The target is a DUF3088 domain-containing protein from Sphingomonadaceae, or possibly one domain of it. The site considered here is mostly loop, with a little helix and strand, and the binder was a 120-residue nanobody. All structures and outcomes below were computed, and none was measured.

Target sequence: MKDTLFLMRPGFFNAGLGPFYCGDSAPVEGMLSFFPQLRETIDVVYVDFERPRLPIVALVGEAHQSVPVLVLAEGRTAPPGFAARTFTERTFIDDQADIRQYLSVLCDLPTAG

Starting nanobody: DVQLVESGGGLVQPGGSLRLSCAASGDTSRIDILGWYRQAPGKQRELVATIWSNGRLLYADSVKGRFTISRDNAKNTVYLQMNSLRPEDTAVYYCNALFLGGSDPDGNYWGQGTLVTVSS

Numbering runs sequentially along each chain, without an antibody scheme. The target's site comprised strand residue M8, helical G23 and D24, and loop residues F12, N14, A15, G16, L17, F20, Y21, C22, F49, R51, R53, S66 and V67. Each mutant was built on the running best, initially the starting nanobody, and every edit was to the binder.

The first mutant combined L98I and D106E in CDR3. Neither old residue had assignable contacts, since the starting nanobody could not be placed reliably. The mutant was predicted to outperform it and became the running best. I98 rested against target N14 and L17, while E106 grazed R51. A branched hydrophobe and a longer acid plausibly suited these neighbors, though their contributions could not be separated.

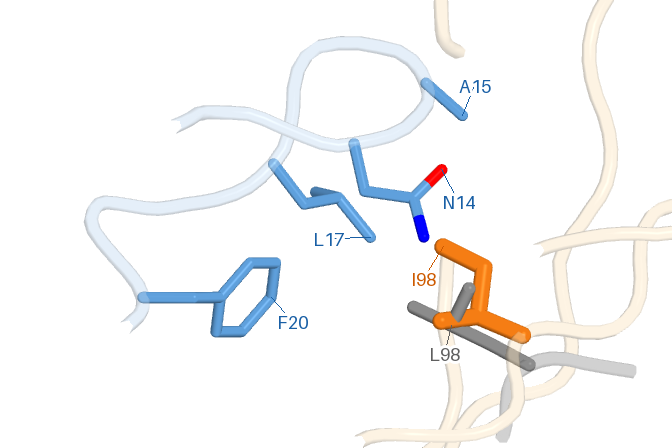
L98I near target N14, A15, L17 and F20, with old side chains gray, new ones orange and target residues blue throughout the close-ups. Dashes in these pictures mark polar contacts in a single prediction; the text follows the consensus of the predictions, so the two can differ.

Next came G102N and D104E in CDR3. G102 had shared a backbone hydrogen bond with target V67, and D104 had brushed R51. Predicted affinity fell sharply, and no dependable pose remained. Losing glycine's flexibility may have strained this version of the loop.

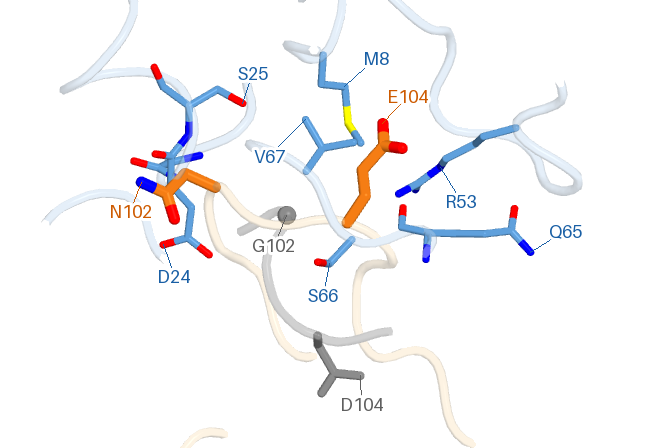
G102N and D104E laid onto the earlier pose, near target D24, R53, S66 and V67.

L58F in CDR2 was paired with G107L in CDR3. L58 had skimmed target L17, and the backbone of G107 had hydrogen-bonded to N14. This variant was expected to lose much of its affinity. It had no settled placement, perhaps because leucine crowded the close approach to N14.

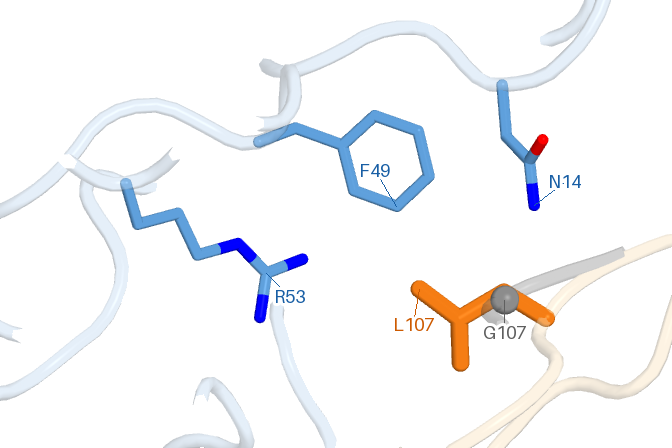
G107L near target N14, F49 and R53.

I98F and D104Y put aromatic rings into CDR3, where I98 had lain against target N14 and L17 and D104 had lightly met R51. The pair was computed to be strongly unfavorable. The pose became uncertain, and either the added bulk or the lost negative charge could have been responsible.

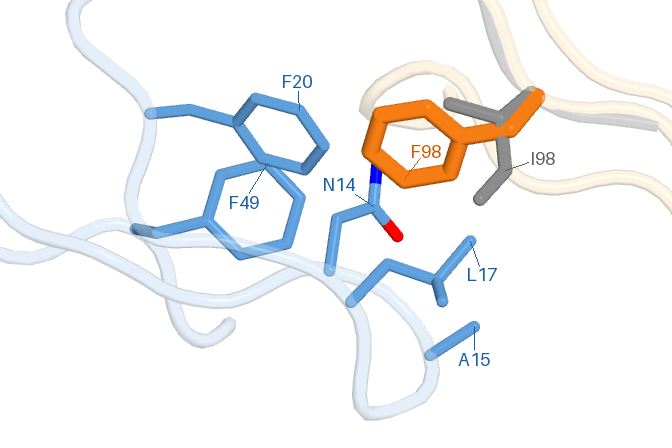
I98F laid onto the earlier pose, near target N14, A15, L17, F20 and F49.

Another mutant joined T28I in CDR1 to S103P and D104E. T28 had no lasting contact, S103 had hydrogen-bonded to target D24 through backbone and side chain, and D104 had grazed R51. The modelled interaction lost a great deal of strength, leaving no trustworthy pose. Proline lacks serine's hydroxyl and backbone NH, so it probably gave up those bonds without compensation here.

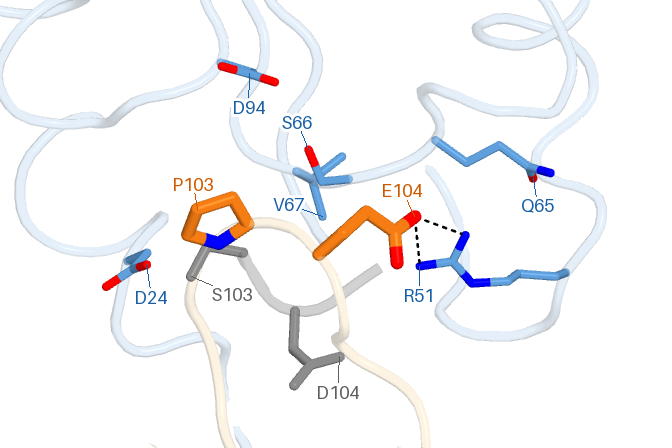
S103P and D104E near target D24, R51, S66 and V67.

G102N, S103P and D104E were then made together, replacing the residues that had met target V67, D24 and R51, respectively. This set was predicted to outperform the running best and took its place. The pose shifted. N102 only brushed D24, S66 and V67, but P103 nestled among M8, F12, C22 and F49. E104 formed salt bridges with R51 and R53 and a backbone hydrogen bond to N14.

Elsewhere, binder L100 gained a backbone bond with G23, P105 met F49, and the E106 backbone bonded to N14, while I98 left L17 and N108 let go of N14. Since G102N and D104E had fared badly without proline, and proline had fared badly in other company, the edits probably cooperated to seat the loop in a new way.

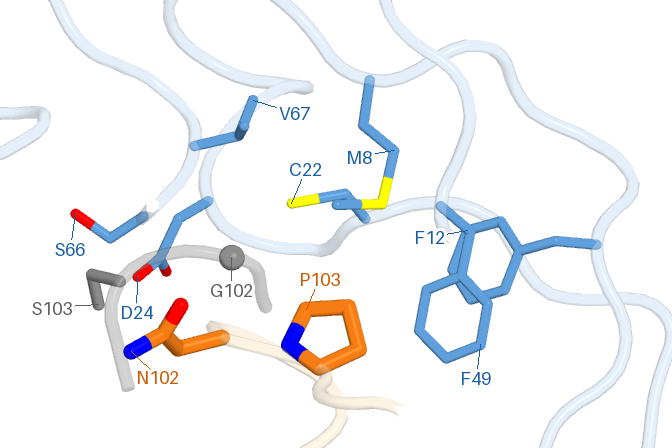
S103P and G102N near target M8, F12, C22, D24, F49 and V67, with the old binder laid onto the new pose.

T28I was next combined with L58K. T28 had made no persistent contact, and L58 had just reached target L17. Predicted affinity dropped steeply. I28 stayed clear of the target and K58 still skimmed L17, so the contacts did not explain the loss.

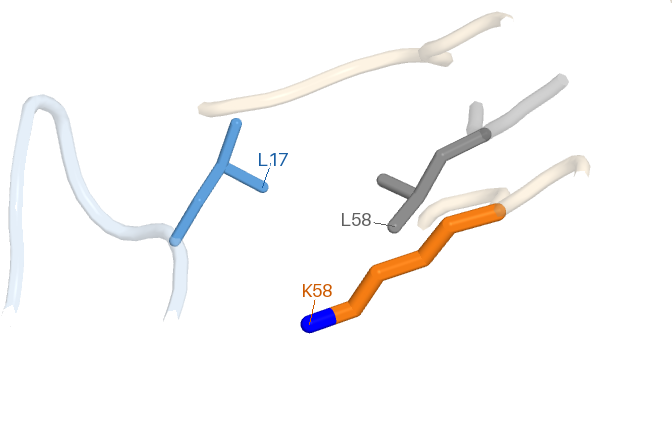
L58K beside target L17.

The following mutant carried T28I and L58K plus N54G in CDR2. Of the old residues, only L58 had touched the target, lightly at L17. This variant was also expected to lose much affinity, and it could not be placed reliably. The other two edits had already done poorly, so this said little about G54.

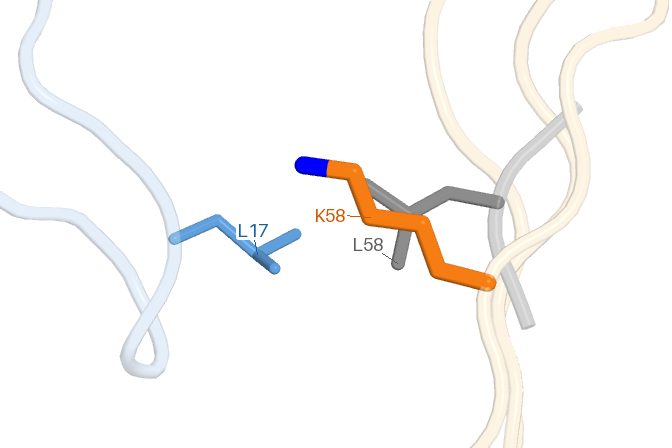
L58K, from the mutant also carrying T28I and N54G, beside target L17.

R30K in CDR1 accompanied T50V in CDR2. R30 had no consistent partner, while T50 had leaned on target L17. The prediction was strongly unfavorable. K30 found no partner, V50 kept L17, and binder L47 gained contact with it, but W52 came off target F20. Losing that aromatic packing may have outweighed the gain.

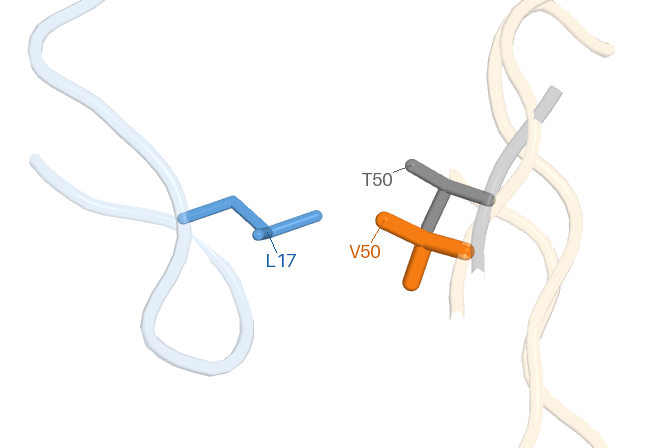
T50V beside target L17.

L100E and N102Y returned to CDR3. L100 had pressed against target F20 and bonded to the G23 backbone, while N102 had brushed D24, S66 and V67. The computed interaction became far weaker. E100 held no contact, and Y102 merely grazed D24. Binder E104 and E106 lost their bonds to N14 and P105 left F49, although E104 reached S66 and V67 and N108 regained N14. A carboxylate was probably a poor substitute for leucine against a phenyl ring.

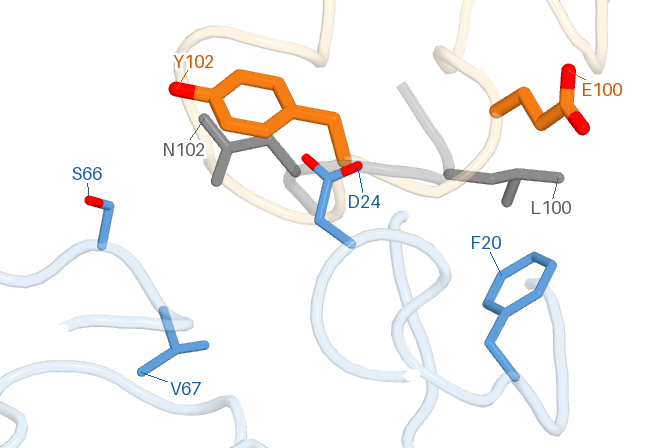
N102Y and L100E near target F20, D24, S66 and V67.

R30H was tried with P105A. R30 had lacked a stable contact, whereas P105 had sat against target F49 and R51. The mutant was predicted to underperform the running best badly and had no clear pose. Alanine offers less packing surface and less rigidity than proline, which may have mattered, though R30H could also have contributed.

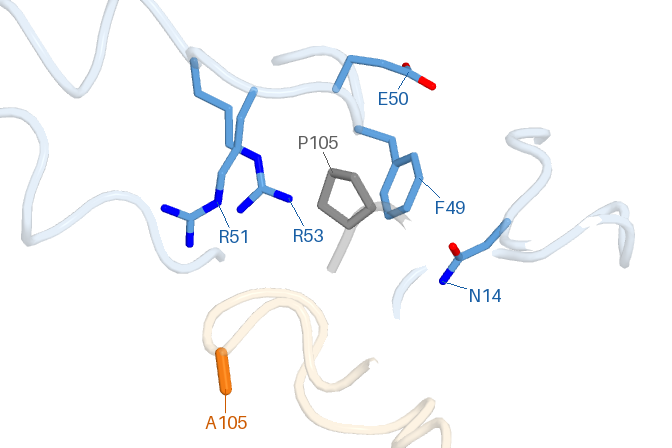
P105A laid onto the earlier pose, near target F49, R51 and R53.

G101S and E104D altered a glycine bonded to the backbone of target D24 and a glutamate engaged with N14, R51 and R53. Predicted affinity was roughly maintained, and the edits were not carried forward. S101 kept the backbone bond, and D104 kept the salt bridges. Bonds to N14 from binder positions 104, 106 and 107 disappeared, while E106 gained a salt bridge with R51 and L47 met L17. These exchanges apparently balanced out.

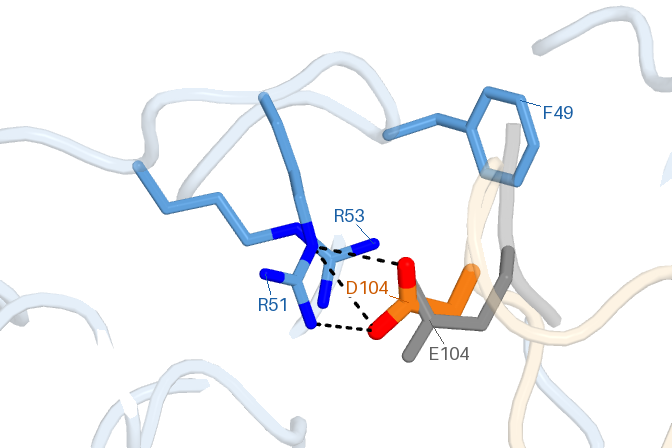
E104D near target F49, R51 and R53.

R30N and E106D followed. R30 had no regular partner, and the E106 backbone had bonded to target N14. The variant was expected to bind far more weakly. Neither new residue held a contact, and the pose moved. Binder I33 left F20, and L100 and G101 lost their backbone bonds to G23 and D24. New contacts from L47 to L17, I98 to N14 and N102 to R53 seemingly could not replace that anchoring.

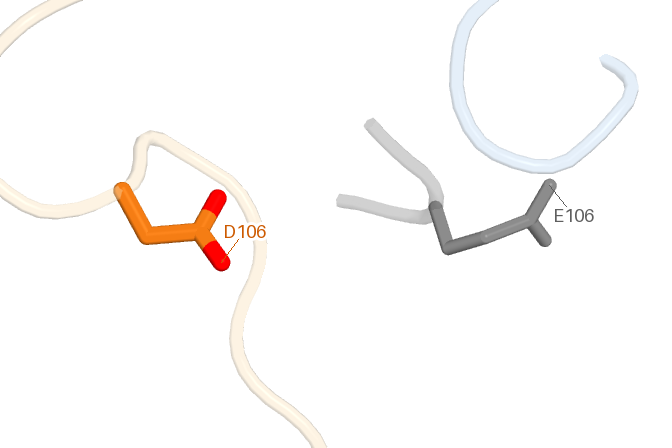
E106D with the old binder laid onto the new pose and no target residue close enough to draw.

G101L, N102D and E106K were combined in CDR3. G101 had bonded to the backbone of target D24, N102 had skimmed D24, S66 and V67, and E106 had bonded to N14. The set was computed to be highly unfavorable, with no credible pose. Bulk at 101, an acid near D24 and a base near the target's arginines were all plausible causes.

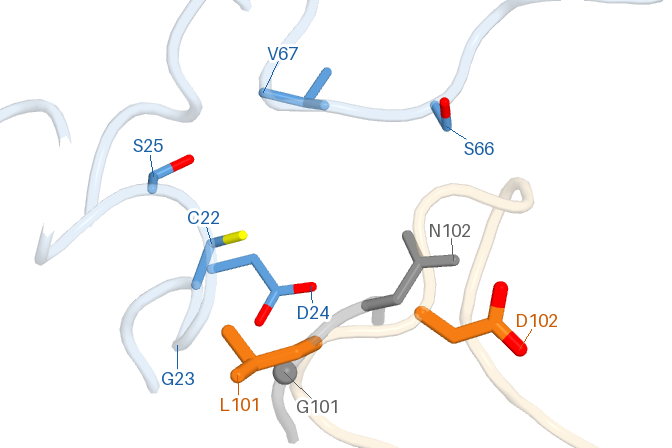
G101L and N102D laid onto the earlier pose, near target G23, D24, S66 and V67.

N54G in CDR2 and F99D in CDR3 changed residues that had no sustained contact with the target. The modelled interaction gained strength, and this mutant became the running best. Neither G54 nor D99 made a steady contact either, so any benefit was presumably indirect, perhaps through loop shape or overall charge.

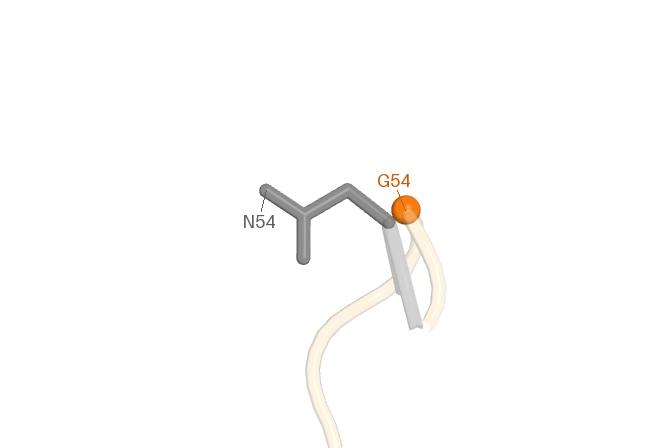
N54G, with no target residue close enough to draw.

G101D, E104R and G107E changed three charges in CDR3. G101 had bonded to the backbone of target D24, E104 had paired with R51 and R53, and both E104 and G107 had bonded to N14. The mutant was predicted to fall far behind the running best. D101 kept its backbone bond but put negative charge beside D24, R104 lay against the positive R51, and E107 only grazed R51. Binder I98 and N108 reached N14 as E106 lost it. Repulsion and the missing salt bridges were the likeliest reasons.

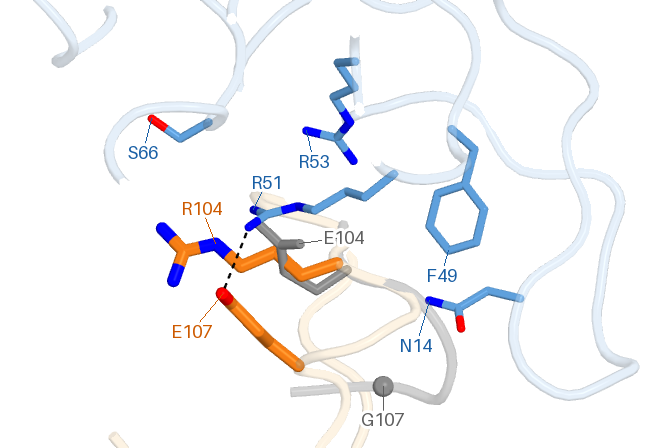
E104R and G107E near target N14, F49, R51 and R53.

The best design overall was the N54G and F99D mutant, which also retained L98I, G102N, S103P, D104E and D106E. It was predicted to bind far better than the start, with a confidently modelled interface.

Final nanobody: DVQLVESGGGLVQPGGSLRLSCAASGDTSRIDILGWYRQAPGKQRELVATIWSGGRLLYADSVKGRFTISRDNAKNTVYLQMNSLRPEDTAVYYCNAIDLGNPEPEGNYWGQGTLVTVSS

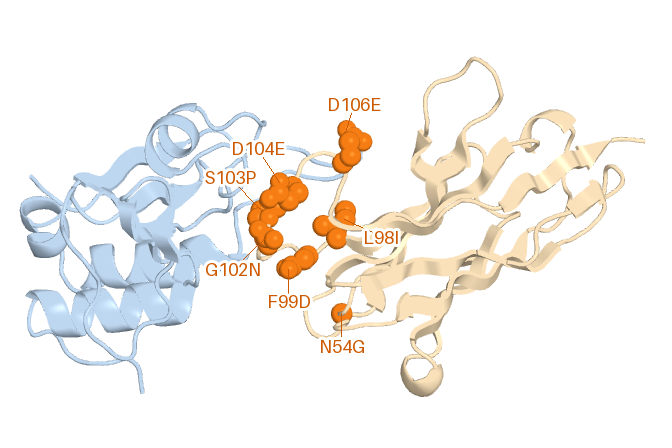
The final complex, with the target pale blue, the binder pale orange and side chains that differ from the start as orange spheres.

For this target, the predictions favored an interface led by CDR3. That meant proline at binder position 103, in the company of N102 and E104, against target M8, F12, C22 and F49, and another proline at 105 against F49 and R51. An acid at 104 suited R51 and R53. Leucine at 100 covered F20, and a small residue at 101 sat by D24, with their backbones bonding to G23 and D24. The backbones of E104, E106 and G107 held N14.

Outside CDR3, the final model placed binder I33, T50 and W52 over target L17 and F20, and framework Y37 against A15 with a hydrogen bond to its backbone. R30 formed a salt bridge with D24, and every mutant replacing it had scored poorly. Because edits always came in groups, the cautions are inferences, but the predictions argued against acids at 100 or 101, bases at 104 or 106, bulk at 98, 101 or 107, and trimming P105.